Designing a nanobody against ubiquitin-related modifier 1 from Nosema bombycis

Target sequence: MLVKFSGASNEELNRTPLVLPNSFKKIKDLFEFLSKEHPETRESFLEVDGRVKDGTLVIVDDQDWELLGSEEYELKGEDIILISSLHGG

Starting nanobody, numbered sequentially along the chain: QVQLVESGGGLVQAGGSLRLSCAASGFTGSILYEAWYRQAPGKEREWVAAIFSIGGYTKYADSVKGRFTISRDNAKNTVYLQMNSLKPEDTAVYYCYVHDELKYWGQGTQVTVSA

A model of the two together, with the target as the first chain:
């Protein structure tokens, strides 16, 4: 699976998709792993416990995760995009 | 505070065209994701098209690709769905969805395509 980032203050994160195994059952499990194993995601996207920061958009195969069940969404090998709205404006 | 108002629905014959509008007001920040969804009677709501403000790119469901076009007029804070070559299976209530900091739905506009 690919995880892409946009709008991070860390430009290297914005440029390089992470390639991860399809071993996560729920999207929250993926995010807990990312926060722990890729701490650079914590500046703009994820809390220490893997919860998504306010103002972060999570896209699952072109759909807003909020319409798919958010944290409880069961992954099926989709590509994931996290987009930060740091200034909202 | 934030309001979404859809318009442009109606009755049209197969092969015809309609343009849906979603006028947004009350936003204090940038809108990051705007989408159209539709729901036919007795079916689940399905994603139709999206436009992302970051990067400005657009995406479509396979069933509408090449026939529908999503676009935005930033000056009017309005999102459009141009629907061409309409088919009876496009009959549904079309909903505008916006995600910035919060999630917003419009009330929907009916599109009916007769054979």
């Amino acid at each position: 699976m690919l995880v892409k980032f946009s709008g991070a203050s860390n430009e290297e994160l914005n440029r390089t998709p992470l390639v991860l195994p399809n071993s996560f059952k729920k999207i929250k499990d993926l995010f807990e792993f990312l926060s722990k194993e890729h701490p650079e995601t914590r500046e703009s996207f994820l809390e220490v416990d893997g919860r998504v920061k306010d103002g972060t958009l999570v896209i699952v195969d072109d759909q807003d995760w909020e319409l798919l069940g958010s944290e409880e969404y069961e992954l099926k090998g989709e590509d994931i995009i996290l987009i930060s709205s740091l200034h909202g404006g | 505070q934030v309001q979404l108002v859809e318009s442009g629905g109606g009755l049209v014959q197969a092969g015809g065209s309609l343009r849906l509008s979603c006028a947004a007001s009350g936003f204090t920040g940038s809108i990051l994701y705007e989408a159209w969804y539709r729901q036919a009677p007795g079916k689940e709501r399905e994603w139709v098209a999206a436009i992302f403000s970051i990067g400005g790119y657009t995406k479509y469901a396979d069933s509408v690709k090449g026939r529908f076009t999503i676009s935005r007029d930033n000056a009017k804070n309005t999102v459009y769905l141009q629907m061409n070559s309409l088919k009876p299976e496009d009959t549904a209530v079309y909903y505008c969805y916006v995600h910035d900091e919060l999630k917003y739905w419009g009330q929907g506009t009916q599109v009916t395509v007769s054979a």

Every structure and outcome described here came from computational prediction, and none was measured.

The first variant was Y57Q, in the binder's CDR2. The starting design had no reliable pose, so Tyr57 had no identifiable partner. Predicted affinity stayed about the same. The complex remained just as uncertain with glutamine, and the replacement was dropped.

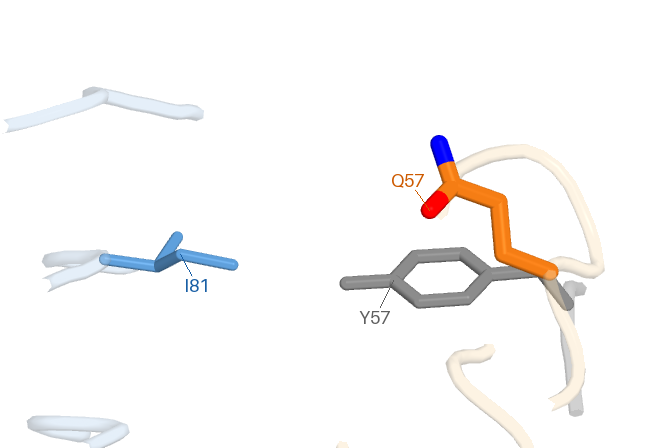
Y57Q near target Ile81, with the old side chain in gray, the new one in orange and target residues in blue. Dashes in these pictures mark polar contacts in a single prediction; only those that persist from model to model count as bonds in the text.

S30P put a proline in CDR1, where Ser30 likewise had no assignable contacts. This variant's predicted affinity was roughly level with that of the start. Proline restricts a loop's backbone, but no convincing pose emerged, and serine stayed.

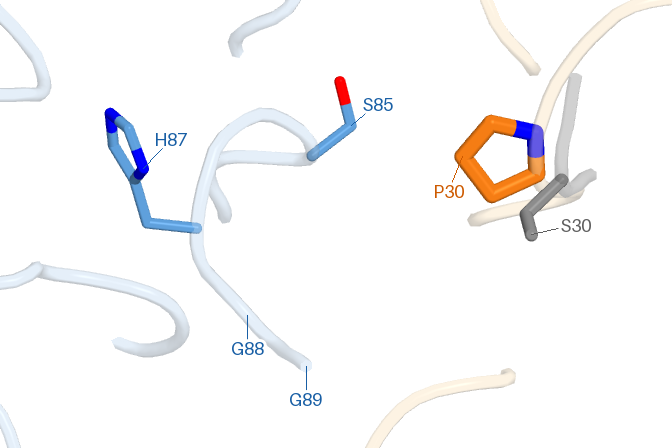
S30P with target Ser85, His87, Gly88 and Gly89.

H99Y replaced a CDR3 histidine whose partners were also unknown. In the prediction, this looked like an improvement. The binder now had a defined pose, with Tyr99 lying against target Leu57 and hydrogen bonding to the backbone of target Gly55. The larger ring probably covered that leucine better than histidine could. This became the best design so far.

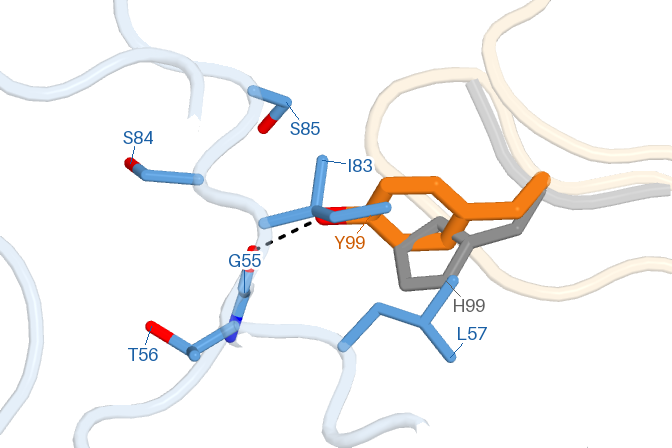
H99Y with target Gly55, Thr56, Leu57 and Ile83.

A50R changed a CDR2 alanine that only grazed target Asp62. It made the modelled binder much less sticky, and the pose was no longer reliable. An arginine beside an aspartate sounds attractive, but there may have been no room for so long a side chain. Ala50 was retained.

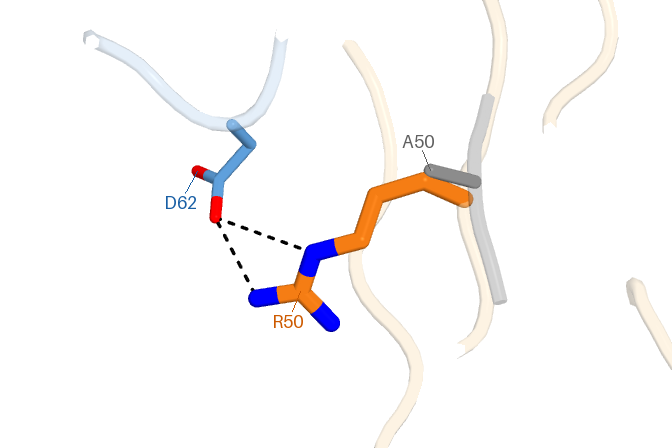
A50R with target Asp62.

Y33W/E101M altered two loops. In CDR1, Tyr33 rested on target Leu57 and Ile59 and hydrogen bonded to the backbone of target Asp62; in CDR3, Glu101 lay against target Ser85. The pair left the predicted hold far looser and was discarded. No dependable pose survived. Tryptophan is bulkier than tyrosine and lacks its hydroxyl, but its effect could not be separated from that of the methionine.

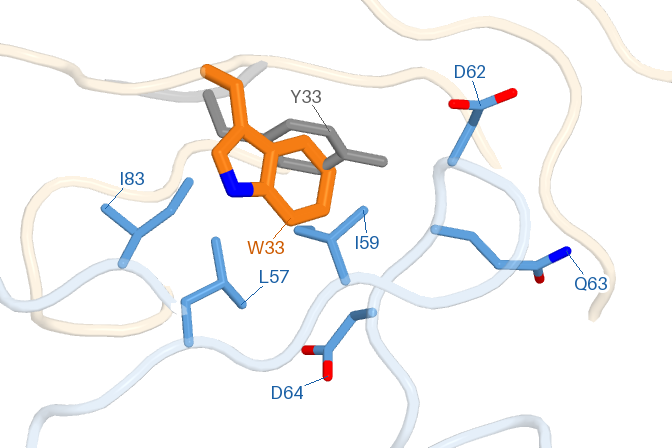
Y33W with target Leu57, Ile59, Asp62 and Ile83.

K103H replaced the CDR3 lysine that formed salt bridges with target Asp64 and Glu66. Binding was expected to be much weaker, and the pose became uncertain. Histidine is shorter and mostly neutral, so it probably could not serve this acidic patch as lysine had. Lysine stayed.

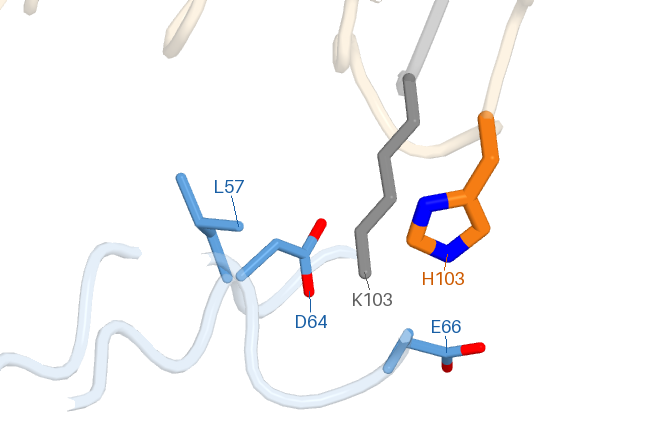
K103H with target Leu57, Asp64 and Glu66.

Y33S, on its own, removed the ring that covered target Leu57 and Ile59 and carried a hydroxyl toward the Asp62 backbone. Predicted affinity fell sharply, with no trustworthy pose left, and tyrosine was kept. Serine also has a hydroxyl, but it was presumably too short to reach that backbone or cover the hydrophobic residues.

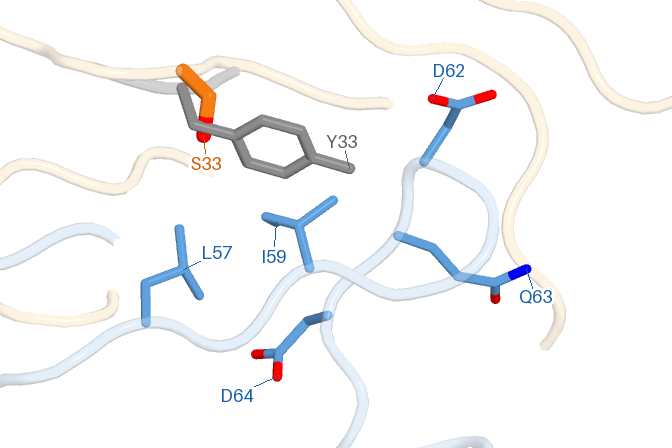
Y33S with target Leu57, Ile59 and Asp62.

Y99N/K103L changed both the tyrosine touching target Gly55 and Leu57 and the lysine paired with target Asp64 and Glu66. Predicted affinity remained about level with the best design so far, so neither replacement was adopted. The binder shifted: Asn99 touched target Leu57 and Asp64, hydrogen bonding to the latter, and Leu103 leaned on target Glu66. Binder Tyr37 switched its hydrogen bond from the target's Asp64 backbone to Gln63, binder Tyr97 took over from Arg45 against target Leu67, and binder Leu32 left target Ile83. The new arrangement may have compensated for the salt bridges, which were evidently dispensable in this pose.

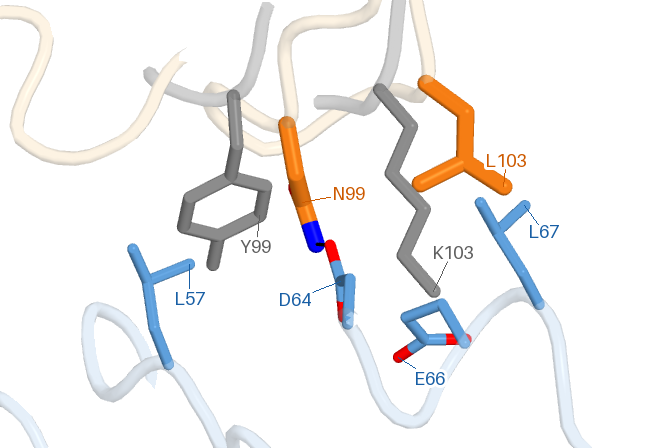
Y99N/K103L with target Leu57, Asp64, Glu66 and Leu67.

Y99I exchanged the same tyrosine, with its Leu57 contact and its bond to the target's Gly55 backbone, for a branched aliphatic residue. This looked like a large step forward in predicted binding, and it was carried on. Ile99 gave up the hydrogen bond and nestled against target Leu57 and Asp64. Again binder Tyr37 turned to target Gln63 and binder Tyr97 replaced Arg45 on target Leu67, while binder Tyr33 lost touch with target Leu57. Those rearrangements had largely appeared in the previous variant without benefit, so the likelier explanation was the fit of a compact, nonpolar side chain against the leucine.

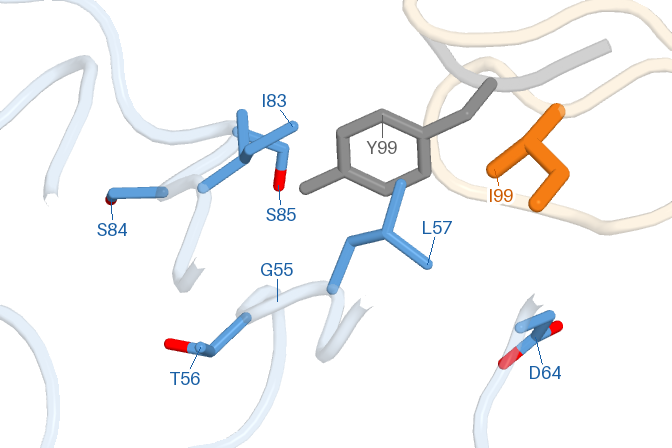
Y99I with target Gly55, Leu57, Asp64 and Ile83.

Y33R/F52I replaced two aromatic residues. Tyr33 now lay against target Ile59 and Asp62, still bonded to the latter's backbone, and Phe52 in CDR2 also touched Ile59. The pair rendered the binder far less sticky in the model and was rejected. The pose lost its definition, perhaps because target Ile59 was deprived of both rings, though this variant alone could not apportion the blame.

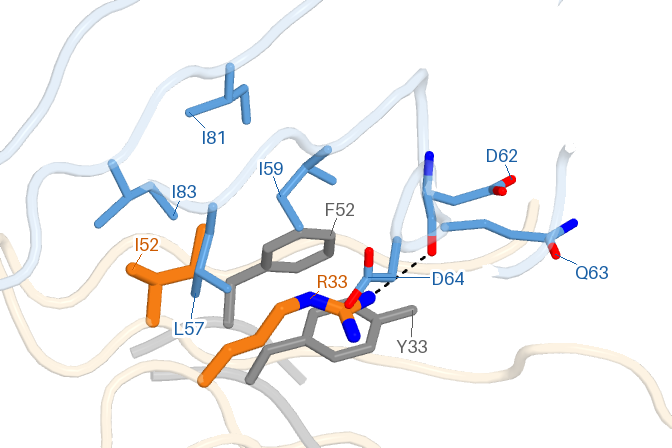
Y33R/F52I with target Leu57, Ile59, Asp62 and Ile81.

F52I/K103R combined the same replacement of the phenylalanine on target Ile59 with a change to the lysine that lay along, and paired with, target Asp64 and Glu66. The predicted hold was tighter, and both replacements went forward. Ile52 touched target Asp62 instead, while Arg103 preserved the packing and salt bridges. Arginine's broad guanidinium group may have suited the neighboring carboxylates, but neither replacement was tested alone. Isoleucine at 52 was at least tolerated, which cast suspicion on Y33R in the preceding variant.

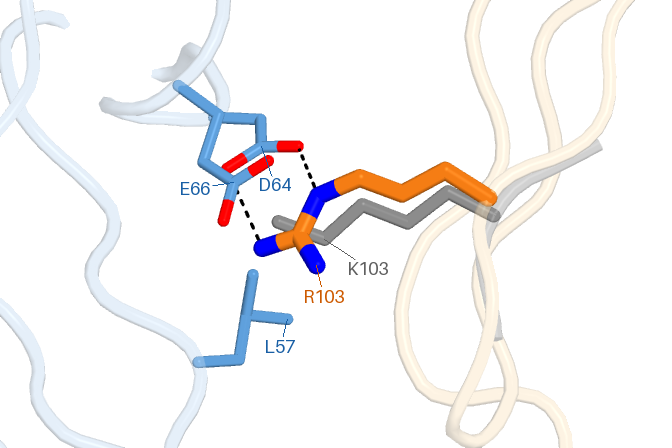
K103R with target Leu57, Asp64 and Glu66.

Y33R/Y97H took away the tyrosine on target Ile59 and Asp62 together with CDR3 Tyr97, which hydrogen bonded to target Asp64 and packed against both it and Leu67. Binding was predicted to be far weaker, and both tyrosines stayed. With no credible pose and the suspect Arg33 present, little could be inferred about histidine at 97.

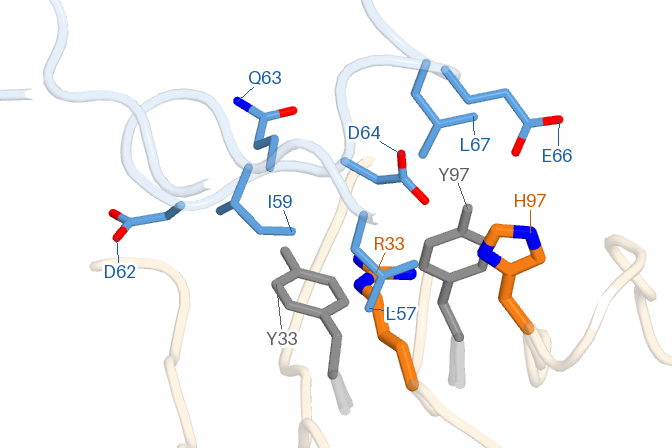
Y33R/Y97H with target Ile59, Asp62, Asp64 and Leu67.

I54V/G55L altered adjacent CDR2 residues. Ile54 touched target Ser6 and Ile83, whereas the binder's Gly55 had no consistent partner. Predicted affinity went up, making this the best design so far. Val54 kept the Ile83 contact but lost Ser6, and Leu55 reached target Ile81. Extending the hydrophobic coverage along this target strand was a plausible reason, although the credit belonged to the pair.

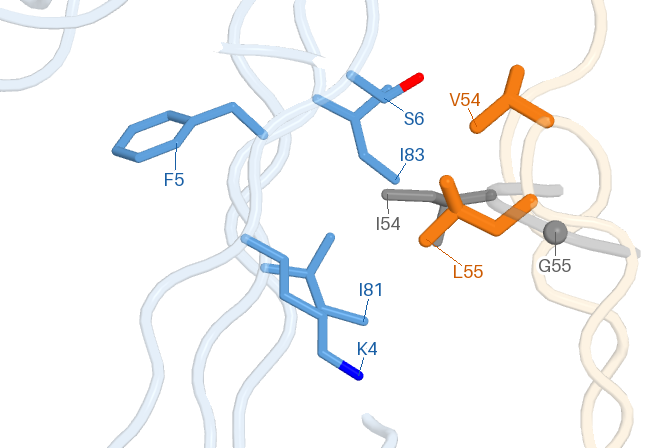
I54V/G55L with target Lys4, Ser6, Ile81 and Ile83.

Y33R was then made by itself, at a point when Tyr33 packed on target Ile59 and retained its bond to the Asp62 backbone. Predicted affinity sank far below that of the best design so far, and the replacement was dropped. Arginine alone was enough to unsettle the pose. Despite the acidic residues nearby, the site seemed to need tyrosine's flat ring and precisely placed hydroxyl, a reading that also fitted the serine and tryptophan variants.

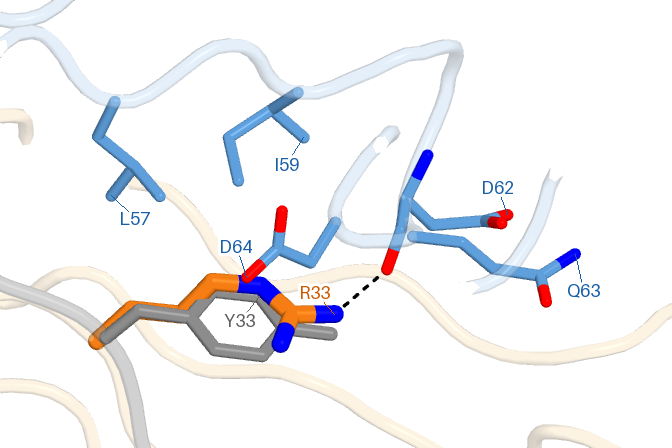
Y33R with target Leu57, Ile59, Asp62 and Asp64.

D100N neutralized a CDR3 aspartate that just brushed target Ser85. The prediction made this look like a wash. Asn100 was equally peripheral, suggesting that the charge here mattered little, and aspartate remained.

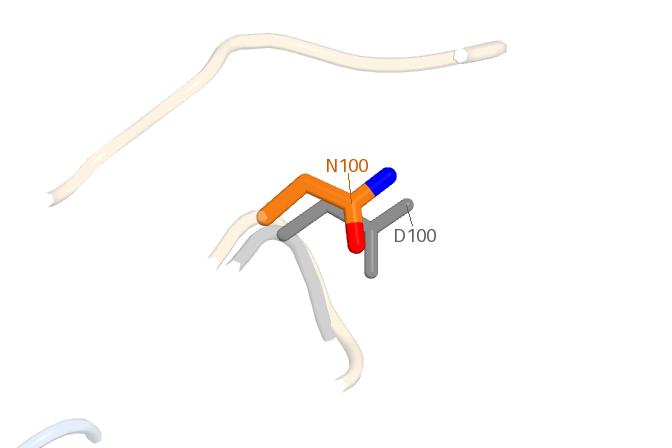
D100N, with no target residue near enough to be drawn.

T58L/I99Y changed a CDR2 threonine with no persistent target contact and restored tyrosine in place of the isoleucine on target Leu57 and Asp64. The modelled binder was about as sticky as before, and the pair was not kept. Leu58 found no steady partner, and Tyr99 touched Leu57 but not Asp64. Binder Tyr33, Ile52 and Glu101 gained contacts with target Gln63, Ile59 and Ser85, respectively, while binder Leu32 came off target Leu57 and Arg103 stopped packing on target Asp64. The gains may have offset the losses, but the contacts did not clearly explain why isoleucine's earlier advantage was absent here.

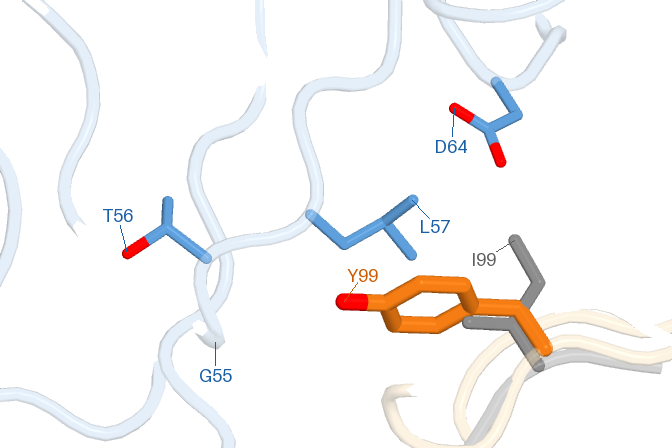
I99Y with target Gly55, Thr56, Leu57 and Asp64.

Y57H/Y97F replaced the binder's Tyr57, which rested on target Ile81, and Tyr97, which packed on target Asp64 and Leu67 and hydrogen bonded to the aspartate. The predicted grip was much looser, so both tyrosines were retained. His57 made no lasting contact, and Phe97 kept the packing but had no hydroxyl to offer Asp64. Either loss, or both, could have been responsible.

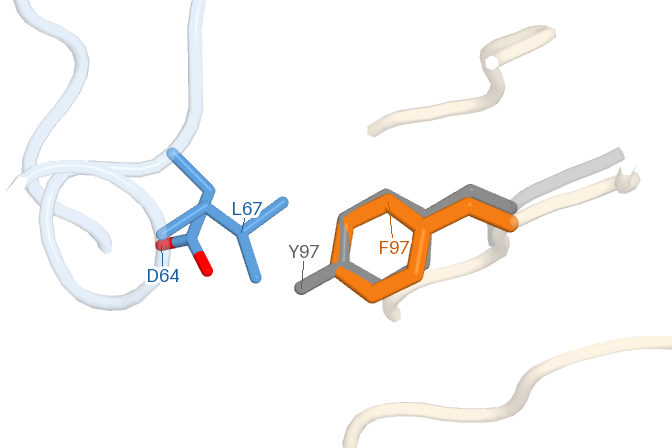
Y97F with target Asp64 and Leu67.

I99N put a polar residue of similar size in place of the isoleucine against target Leu57 and Asp64. Binding was expected to be much weaker, and isoleucine stayed. Asn99 hydrogen bonded to Asp64 but no longer packed on Leu57. Binder Tyr33 picked up target Gln63, while Leu32 and Arg103 lost their packing on target Ile83 and Asp64, respectively. The new hydrogen bond apparently could not pay for the lost nonpolar contact.

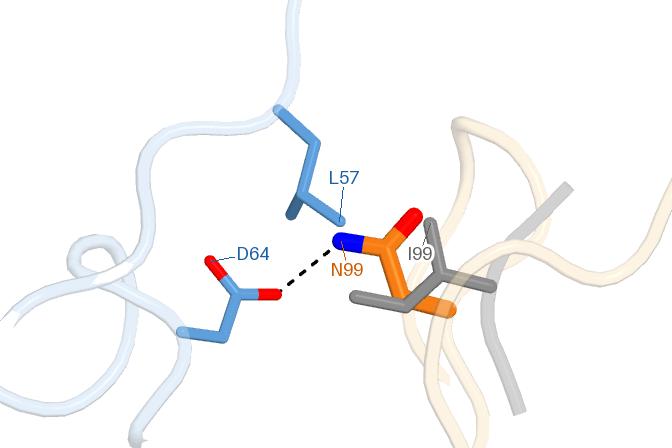
I99N with target Leu57 and Asp64.

The best design overall carried F52I/I54V/G55L/H99I/K103R. It had a confidently modelled interface and far better predicted binding than the start.

Final sequence: QVQLVESGGGLVQAGGSLRLSCAASGFTGSILYEAWYRQAPGKEREWVAAIISVLGYTKYADSVKGRFTISRDNAKNTVYLQMNSLKPEDTAVYYCYVIDELRYWGQGTQVTVSA

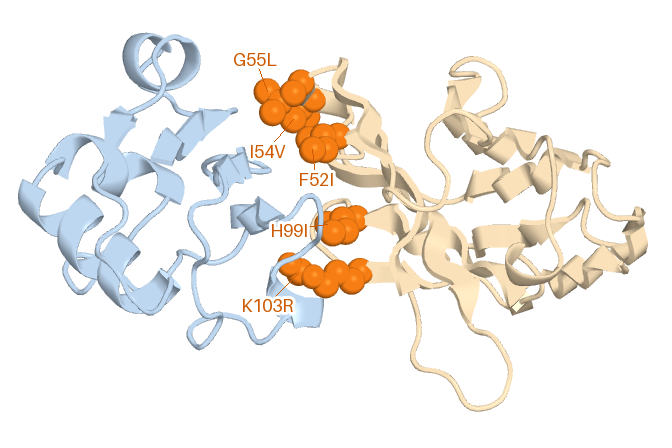
The final complex, with the target in pale blue, the binder in pale orange and side chains that differ from the start as orange spheres.

Taken together, the predictions favored nonpolar cover for the target's strand residues Leu57, Ile59, Ile81 and Ile83. Binder Leu32, Tyr33, Val54, Leu55, Tyr57 and Ile99 supplied it. Position 33 strongly preferred tyrosine, which combined packing on Ile59 with a hydrogen bond to the Asp62 backbone. Position 99 did best with a hydrophobic side chain against Leu57, with isoleucine preferred, although tyrosine matched it in one combination.

Along the target's stretch from Asp62 to Leu67, the predictions favored a long, positive side chain at binder position 103, facing Asp64 and Glu66, and a tyrosine at 97 that could both bond to Asp64 and cover Leu67. The binder's framework residues Tyr37, Trp47 and Trp105, with CDR2 Lys59, completed this side of the interface. The choices to avoid, on these predictions, were arginine at 33 or 50, serine at 33, asparagine in place of Ile99, histidine at 103, and giving up the tyrosines at 57 and 97 together. Nearby acidic residues were not reason enough to add a positive charge where it was likely to disturb the packing.